# Substitutions in a minibinder against a lichenan-specific enzyme IIB

The starting design is a 94-residue minibinder that lays the face of a five-stranded sheet against loops and helices of its target, the lichenan-specific phosphotransferase enzyme IIB component.

Target sequence: MAKALIICAAGMSSSLMAKKTTEYLQGQGQDITVEAIGATEGNKVIESAAFDLYLISPQTRMYFKQFADLGEKVGRPIVQIPPQAYVPIPTGVAALAKVVTDNL

Starting binder sequence: DNNDPRNFIRFVIVFLIKGDKAEVYFVIWHPDGTQSVIKFEILRKEVPETAEKLIRKVFSYADKRGFRFVKAGITIEEWDGIIYLNLVFQFKRQ

Computed backbone of the complex, before any changes:
């Protein structure tokens, strides 16, 4: 089972994206879960290396360089979510799922 | 269980605004895990009026089906000259 974590500004969109993307991936037979956490926890959760992949939401992109440097230090991929993949509609969910699978 | 996904219906209204045009998505994430999607294009200046009309449809649709309002959220993002305006509504079965 692989685990991906969205680092976001927190809100309904983040929890909905995590939930629907997990459902999409598991519906395709992939043993992957997607969770979400607020950006204020970003350094701590990346340093823990508890997830296989960290995804930076568009609204927290100003922290991307900081998180990417930390991910390199702990040996975990940090990727930026493009806005079209962070929209809680079916095409956005499919796009986010592709970002996840491309970077695991 | 209070968190059973079969007790919730979610509506999403998305405006993708570029130049003087906006693409609109109206999405229903049904309790059974299926979705309904309507996509159309409007003028950017029509976004407030369209948002009002679609929000009214959201509440009417949910009320007719025995769902009560729980919460809503709005997010705005800009990327490569496109503004993404997302409205999300969550309702729970009565």
């Amino acid at each position: 089972m692989a685990k991906a974590l969205i680092i976001c500004a927190a809100g309904m969109s983040s929890s909905l994206m995590a939930k629907k993307t997990t459902e999409y991936l598991q519906g395709q037979g992939q043993d992957i879960t997607v969770e979400a956490i607020g950006a204020t926890e970003g350094n701590k959760v990346i340093e823990s290396a508890a997830f296989d992949l960290y995804l930076i939401s568009p609204q927290t992109r100003m922290y991307f360089k900081q998180f990417a440097d930390l991910g390199e230090k702990v040996g975990r991929p940090i990727v930026q979510i493009p806005p079209q993949a962070y929209v809680p509609i079916p095409t956005g969910v499919a796009a986010l799922a592709k970002v996840v699978t491309d970077n695991l | 269980d209070n968190n059973d996904p079969r007790n919730f219906i979610r509506f999403v209204i998305v405006f993708l605004i570029k130049g003087d045009k906006a693409e609109v998505y109206f999405v229903i994430w049904h309790p059974d895990g299926t979705q309904s999607v309507i996509k159309f294009e409007i003028l950017r200046k029509e976004v407030p009026e369209t948002a009002e009309k679609l929000i009214r449809k959201v509440f009417s649709y949910a009320d007719k089906r025995g769902f009560r309002f729980v919460k809503a959220g709005i997010t705005i993002e800009e990327w490569d000259g496109i503004i993404y305006l997302n409205l999300v509504f969550q309702f729970k079965r009565q």

Binder strands 1 to 3 cover the target's hydrophobic stretch from V87 to P90, where binder W29 also hydrogen-bonds to the backbone of target P88. On strand 4, binder E77, E78 and W79 meet the region around target P58, Q59 and R61. Strand 5 sets binder Y84 against target P83 and V87, and binder V88 against target M12.

All structures and changes in binding described here are computed, with none measured. Each variant is made from, and compared with, the best design so far, called the parent.

## W29L

With W29L, predicted affinity is much lower. The parent's tryptophan, on strand 2, lies against target K20, I89, P90 and V93 while donating its hydrogen bond. The variant cannot be placed reliably, but leucine probably fails because it offers neither the broad ring nor the donor.

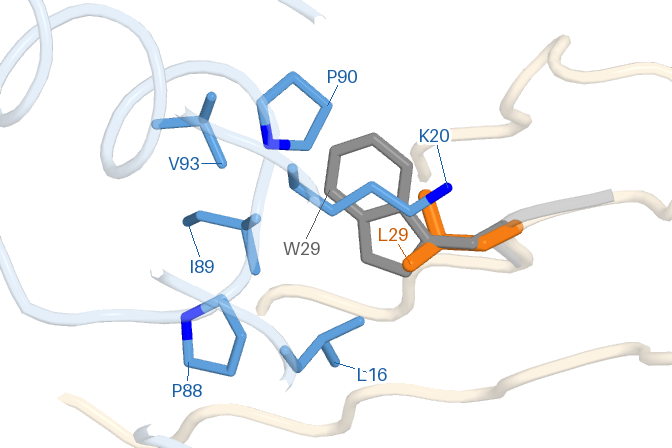
W29L is overlaid on the parent's pose, with the old side chain in gray, the new one in orange and target residues including K20, P88 and P90 in blue. Dashes in these pictures mark polar contacts in a single prediction; some don't hold up in repeat predictions, and the text doesn't count them.

## E78M

E78M, on strand 4, is predicted to be harmful. The glutamate hydrogen-bonds to target R61 through its own backbone, which methionine could also do. With no dependable model of the new complex, the contacts leave the loss unexplained.

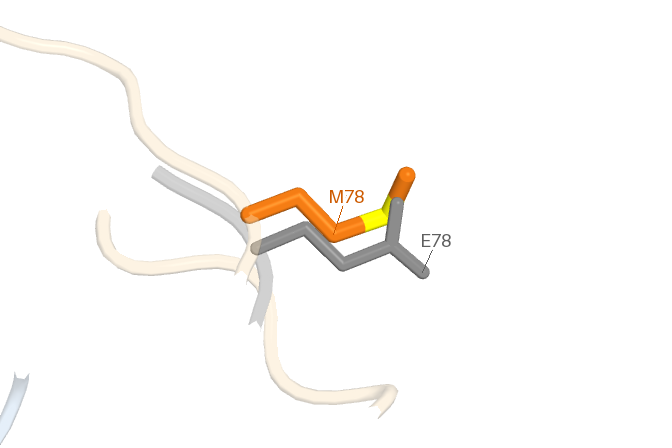
E78M is shown with no target residue near enough to draw.

## R10M+E77R

Predicted binding is far weaker for R10M+E77R. In the parent, R10 on strand 1 rests on target L16, while E77 contacts target P58 and hydrogen-bonds to the backbone of target Q59. The variant's placement is uncertain. An arginine near target R61 might be repelled, but neither substitution can be blamed separately.

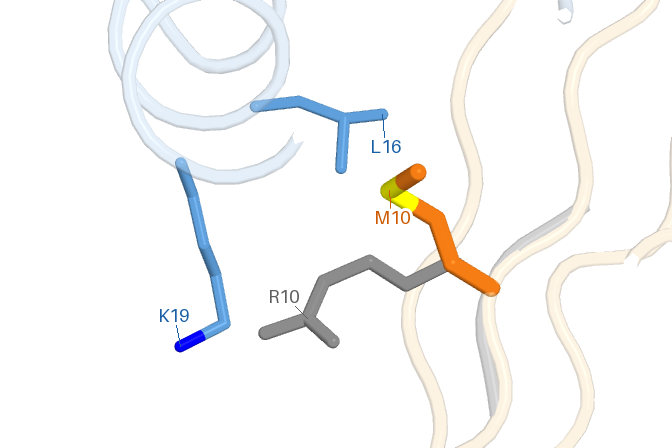
R10M is overlaid on the parent's pose beside target L16 and K19.

## V27W+W29Q

V27W+W29Q is computed to be highly unfavorable. Both positions lie on strand 2 and contact target I89 and P90 in the parent, and no convincing bound arrangement emerges for the variant. A tryptophan at 27 apparently cannot make up for the one removed at 29, and may add crowding of its own.

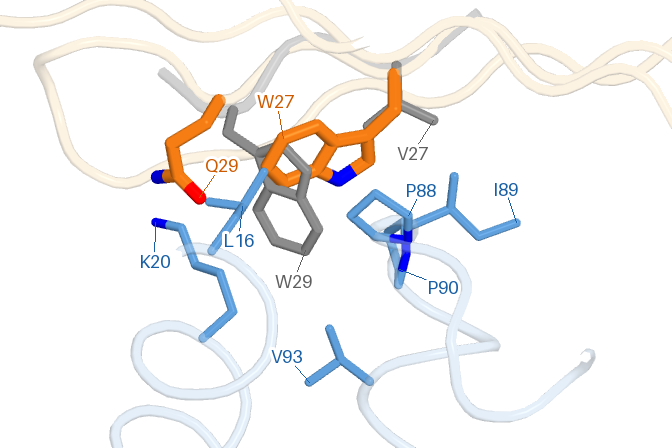
V27W+W29Q is overlaid on the parent's pose near target K20, P88, I89 and P90.

## T75D

T75D is predicted to be advantageous. The threonine on strand 4 only grazes target S13 and Q59, whereas aspartate forms a hydrogen bond with S13. A carboxylate is a good acceptor for a serine hydroxyl, which plausibly accounts for the gain. This variant becomes the parent.

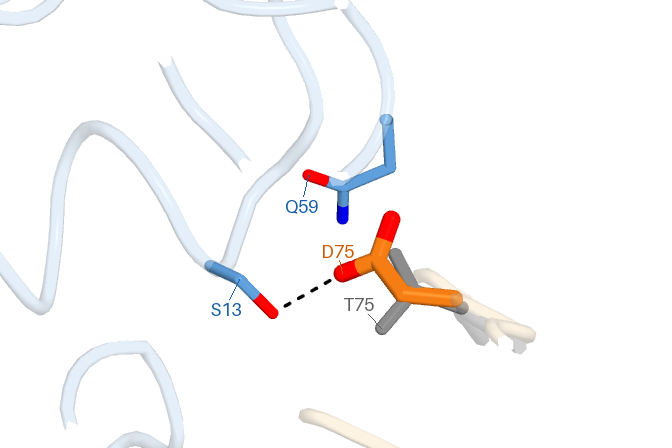
T75D is shown with target S13 and Q59.

## Y25M

Predicted affinity is much lower with Y25M. The tyrosine on strand 2 leans on target I89, and the methionine variant yields no trustworthy complex. A flexible, unbranched chain may cover that isoleucine poorly, despite being hydrophobic.

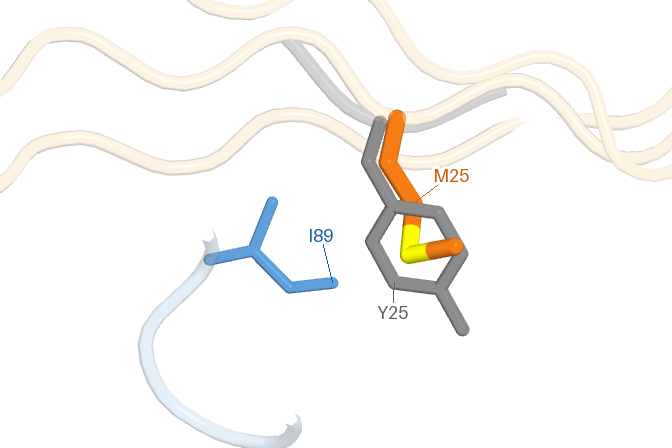
Y25M is shown beside target I89.

## A72K+D75Y

The strand 4 pair A72K+D75Y is predicted to be severely damaging. The parent's A72 just brushes target M12, and its D75 bonds to target S13. How the variant would sit is unclear. Trading a small acceptor for a bulky ring is a plausible cause, although the lysine may contribute.

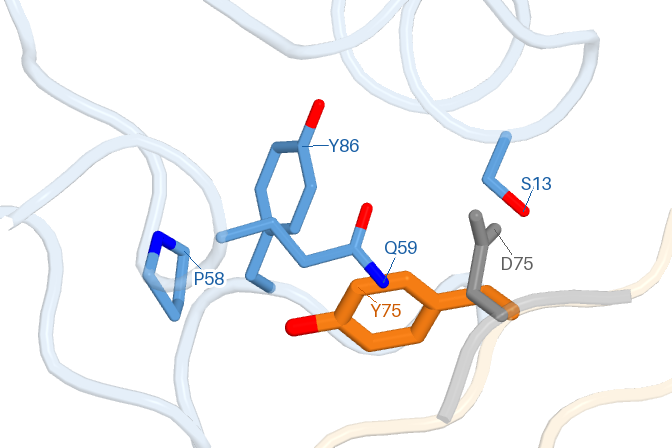
D75Y is shown among target S13, P58, Q59 and Y86.

## E77F+W79Y

With E77F+W79Y, predicted binding is much stronger. In the current parent, E77 touches target P58 and forms a salt bridge with target R61. Phenylalanine gives up that bridge but contacts target P58, Q59, P83 and Y86, whose proline and tyrosine rings suit an aromatic partner. Binder D75 also gains a hydrogen bond to target Q59.

Tyrosine at binder position 79 keeps the tryptophan's contacts with target R61 and P83. This variant alone cannot divide the credit, and both substitutions are carried forward.

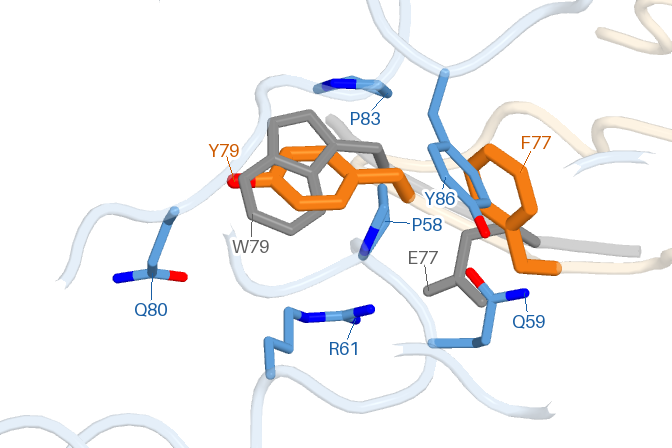
E77F+W79Y is shown with target P58, Q59, R61, P83 and Y86.

## R10Y+V88I

R10Y+V88I is computed to be favorable. The parent's R10 now lies against target K19, close to the positive charges of both K19 and K20. Tyrosine removes that likely repulsion and settles on target L16. On strand 5, isoleucine keeps the valine's contact with target M12 and also reaches target S13 and P88. Either change could help, and the pair joins the parent.

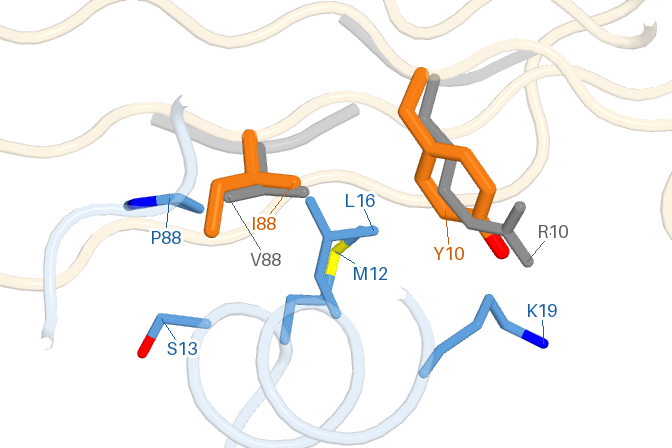
R10Y+V88I is shown with target M12, S13, L16, K19 and P88.

## I88V

The reversal I88V leaves predicted affinity about the same. Valine retains target M12 but no longer reaches target S13 or P88. Those contacts therefore seem to matter little, which points to R10Y as the main source of the preceding gain. The parent keeps I88.

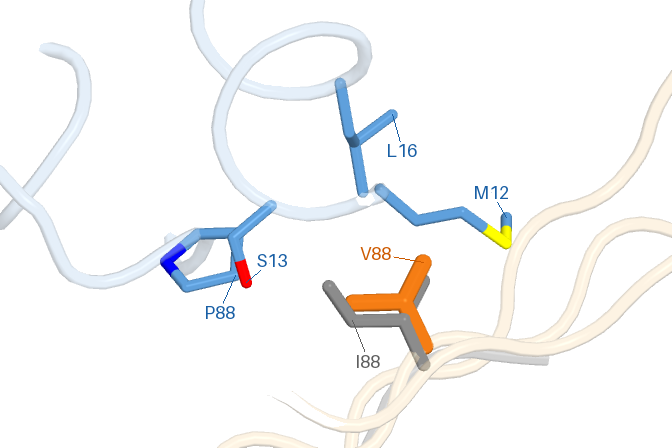
I88V is shown near target M12, S13, L16 and P88.

## Y25W

Y25W is predicted to be tolerated, without a gain. Tryptophan covers target I89 as tyrosine does, while binder N86 loses a contact with target P88. The larger ring seems to do the same job, and Y25 stays.

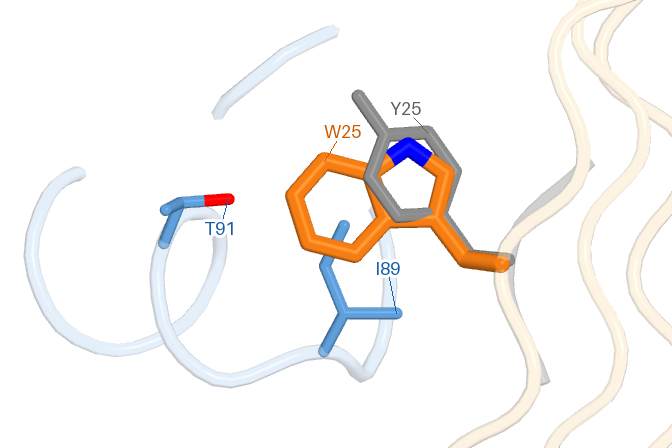
Y25W is shown beside target I89 and T91.

## Q35H+A72L

Predicted binding is essentially unchanged by Q35H+A72L. On strand 3, histidine takes over the glutamine's contact with target P90, and leucine at 72 only skims target M12, as alanine does. Binder N86 again loses touch with target P88. Neither substitution is kept.

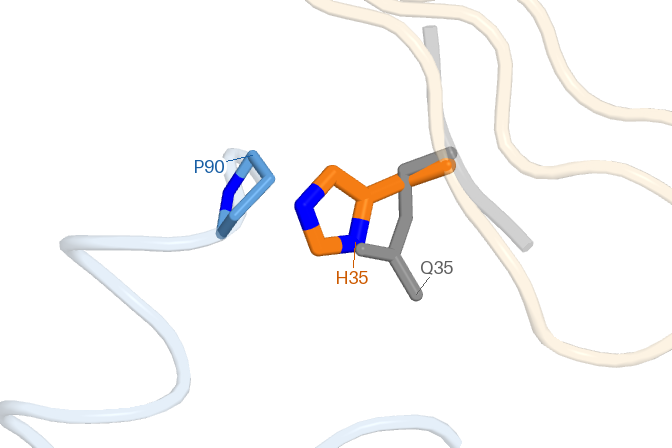
Q35H is shown next to target P90.

## F89L

F89L, on strand 5, is predicted to be harmless but no help. The phenylalanine has only a glancing contact with target M12, and leucine has no consistent partner, so there seems little to lose. Binder I88 picks up target L16, but the parent is retained.

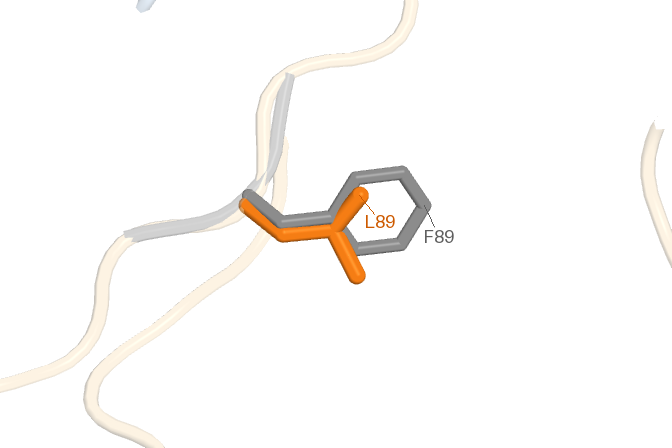
F89L is shown without target residues, as none is close enough.

## W29K

W29K is predicted to be very harmful. Lysine makes only marginal contact with target L16, K20 and P88, giving up the backbone hydrogen bond and the packing against target I89, P90 and V93. A slender, charged chain appears ill suited to this largely nonpolar patch. A new contact between binder I88 and target L16 does not compensate.

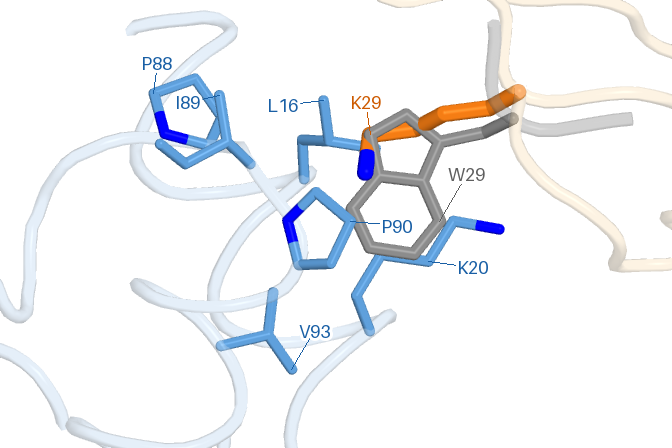
W29K is shown with target L16, K20, P88, I89, P90 and V93.

## Y25I+I76S

Y25I+I76S is computed to be roughly neutral. Isoleucine maintains the contact with target I89, and the serine on strand 4 comes just within reach of target Q59. Binder D75 exchanges its bond to Q59 for one to the backbone of target S13, and binder N86 loses target P88.

Position 25 thus need not be aromatic, at least alongside S76. Rings and branched chains may both offer a firmer surface than methionine. The parent is unchanged.

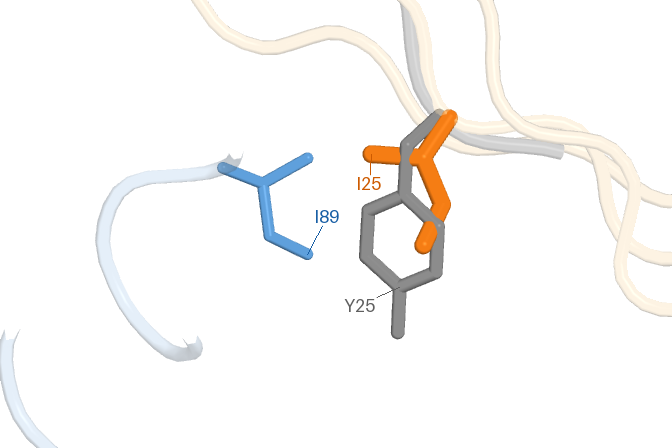
Y25I is shown against target I89.

## A72F

A72F makes little difference to predicted affinity. Even phenylalanine remains at the fringe of target M12, suggesting that extra bulk here adds no useful interface. The alanine stays.

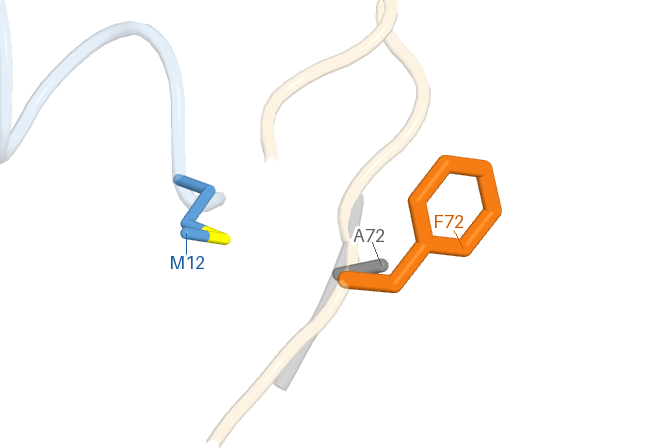
A72F is shown near target M12.

## W29V

Predicted binding is far weaker with W29V. The variant has no reliable position on the target. Valine is presumably too short to span the surface from target K20 to V93, and its side chain cannot bond to the backbone of target P88.

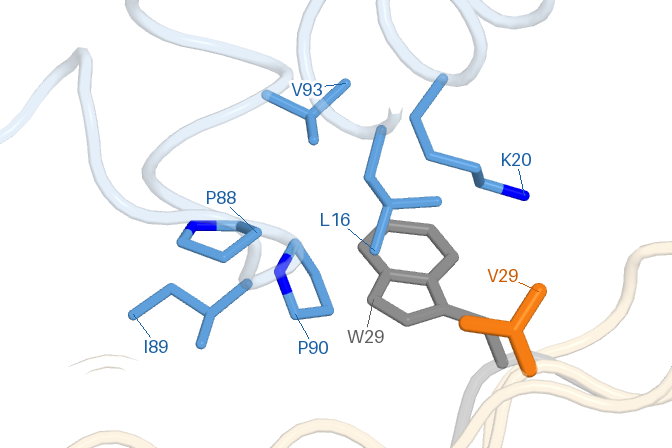
W29V is shown with target residues including K20, P88, P90 and V93.

## V12W

V12W, on strand 1, is predicted to be strongly damaging. Valine sits on target P88, and tryptophan extends to target L16 and M17 as well, while binder V14 gains contact with P88. However, binder W29 loses both its packing and its hydrogen bond with target P88, and binder V27 loses target P90. The large ring probably wedges strand 2 away, adding contacts at the expense of more valuable ones.

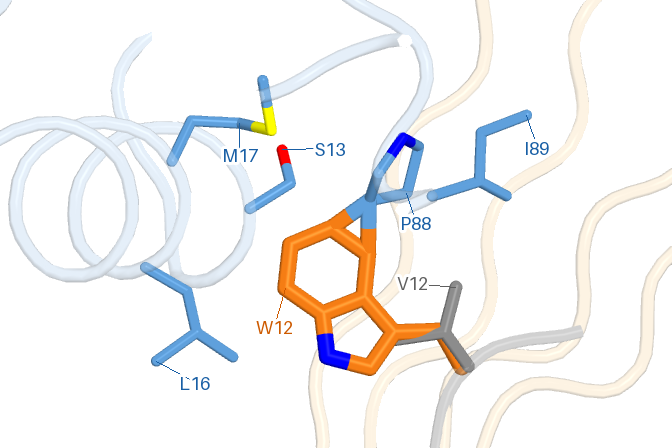
V12W is shown among target S13, L16, M17, P88 and I89.

## Y79W

Predicted affinity is higher with Y79W, which restores the starting residue. Tyrosine contacts target R61 and P83, and the broader tryptophan adds target P58 and Q80, a likely reason for the gain. Binder I88 also reaches target L16. This suggests that E77F drove the large improvement from E77F+W79Y. The tryptophan is kept.

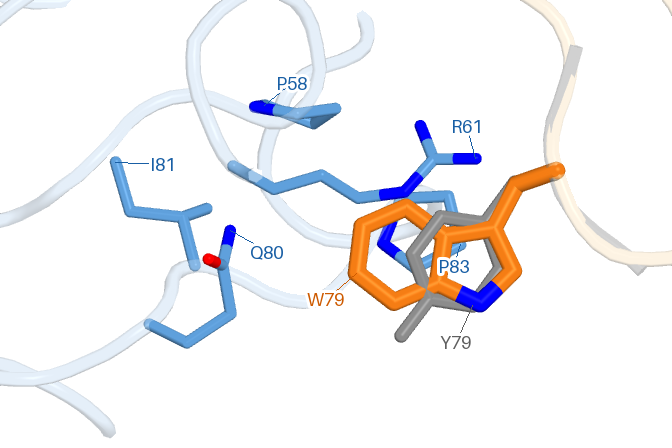
Y79W is shown with target P58, R61, Q80, I81 and P83.

## The final design: R10Y+T75D+E77F+V88I

The best design of the series carries R10Y+T75D+E77F+V88I. Its predicted binding is much stronger than that of the start, and its interface is modelled with confidence.

Final binder sequence: DNNDPRNFIYFVIVFLIKGDKAEVYFVIWHPDGTQSVIKFEILRKEVPETAEKLIRKVFSYADKRGFRFVKAGIDIFEWDGIIYLNLIFQFKRQ

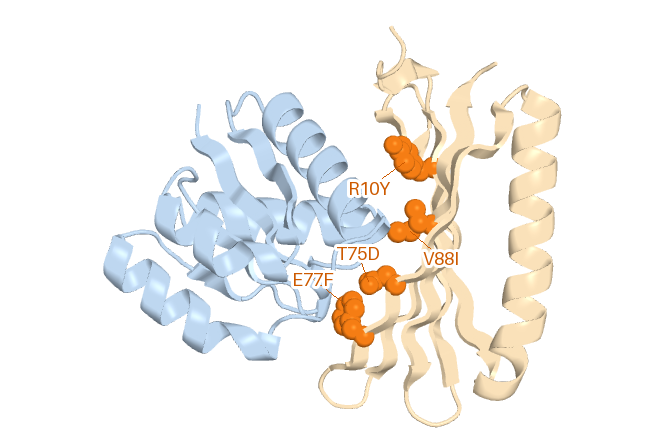
The final complex is shown with the target in pale blue, the binder in pale orange and the side chains that differ from the start as orange spheres.

## What this target wants from a binder

The predictions favor aromatic side chains on two proline-rich patches. Binder W29 covers target P88 to P90 and bonds to the backbone there, while binder F77 and W79 cover the surface around target P58 and P83. They also favor a small acceptor, binder D75, facing target S13 and Q59, and apparently tyrosine over arginine at binder position 10, near target K19 and K20.

Binder position 25 accepts tyrosine, tryptophan or, in the pair tested, isoleucine. Positions 35, 72, 88 and 89 show some latitude. The changes to avoid, by these predictions, are replacing W29, forcing a large ring into position 12, and placing methionine at 25 or 78. Arginine at 77 and tyrosine at 75 are also suspect, though each appears only in a pair.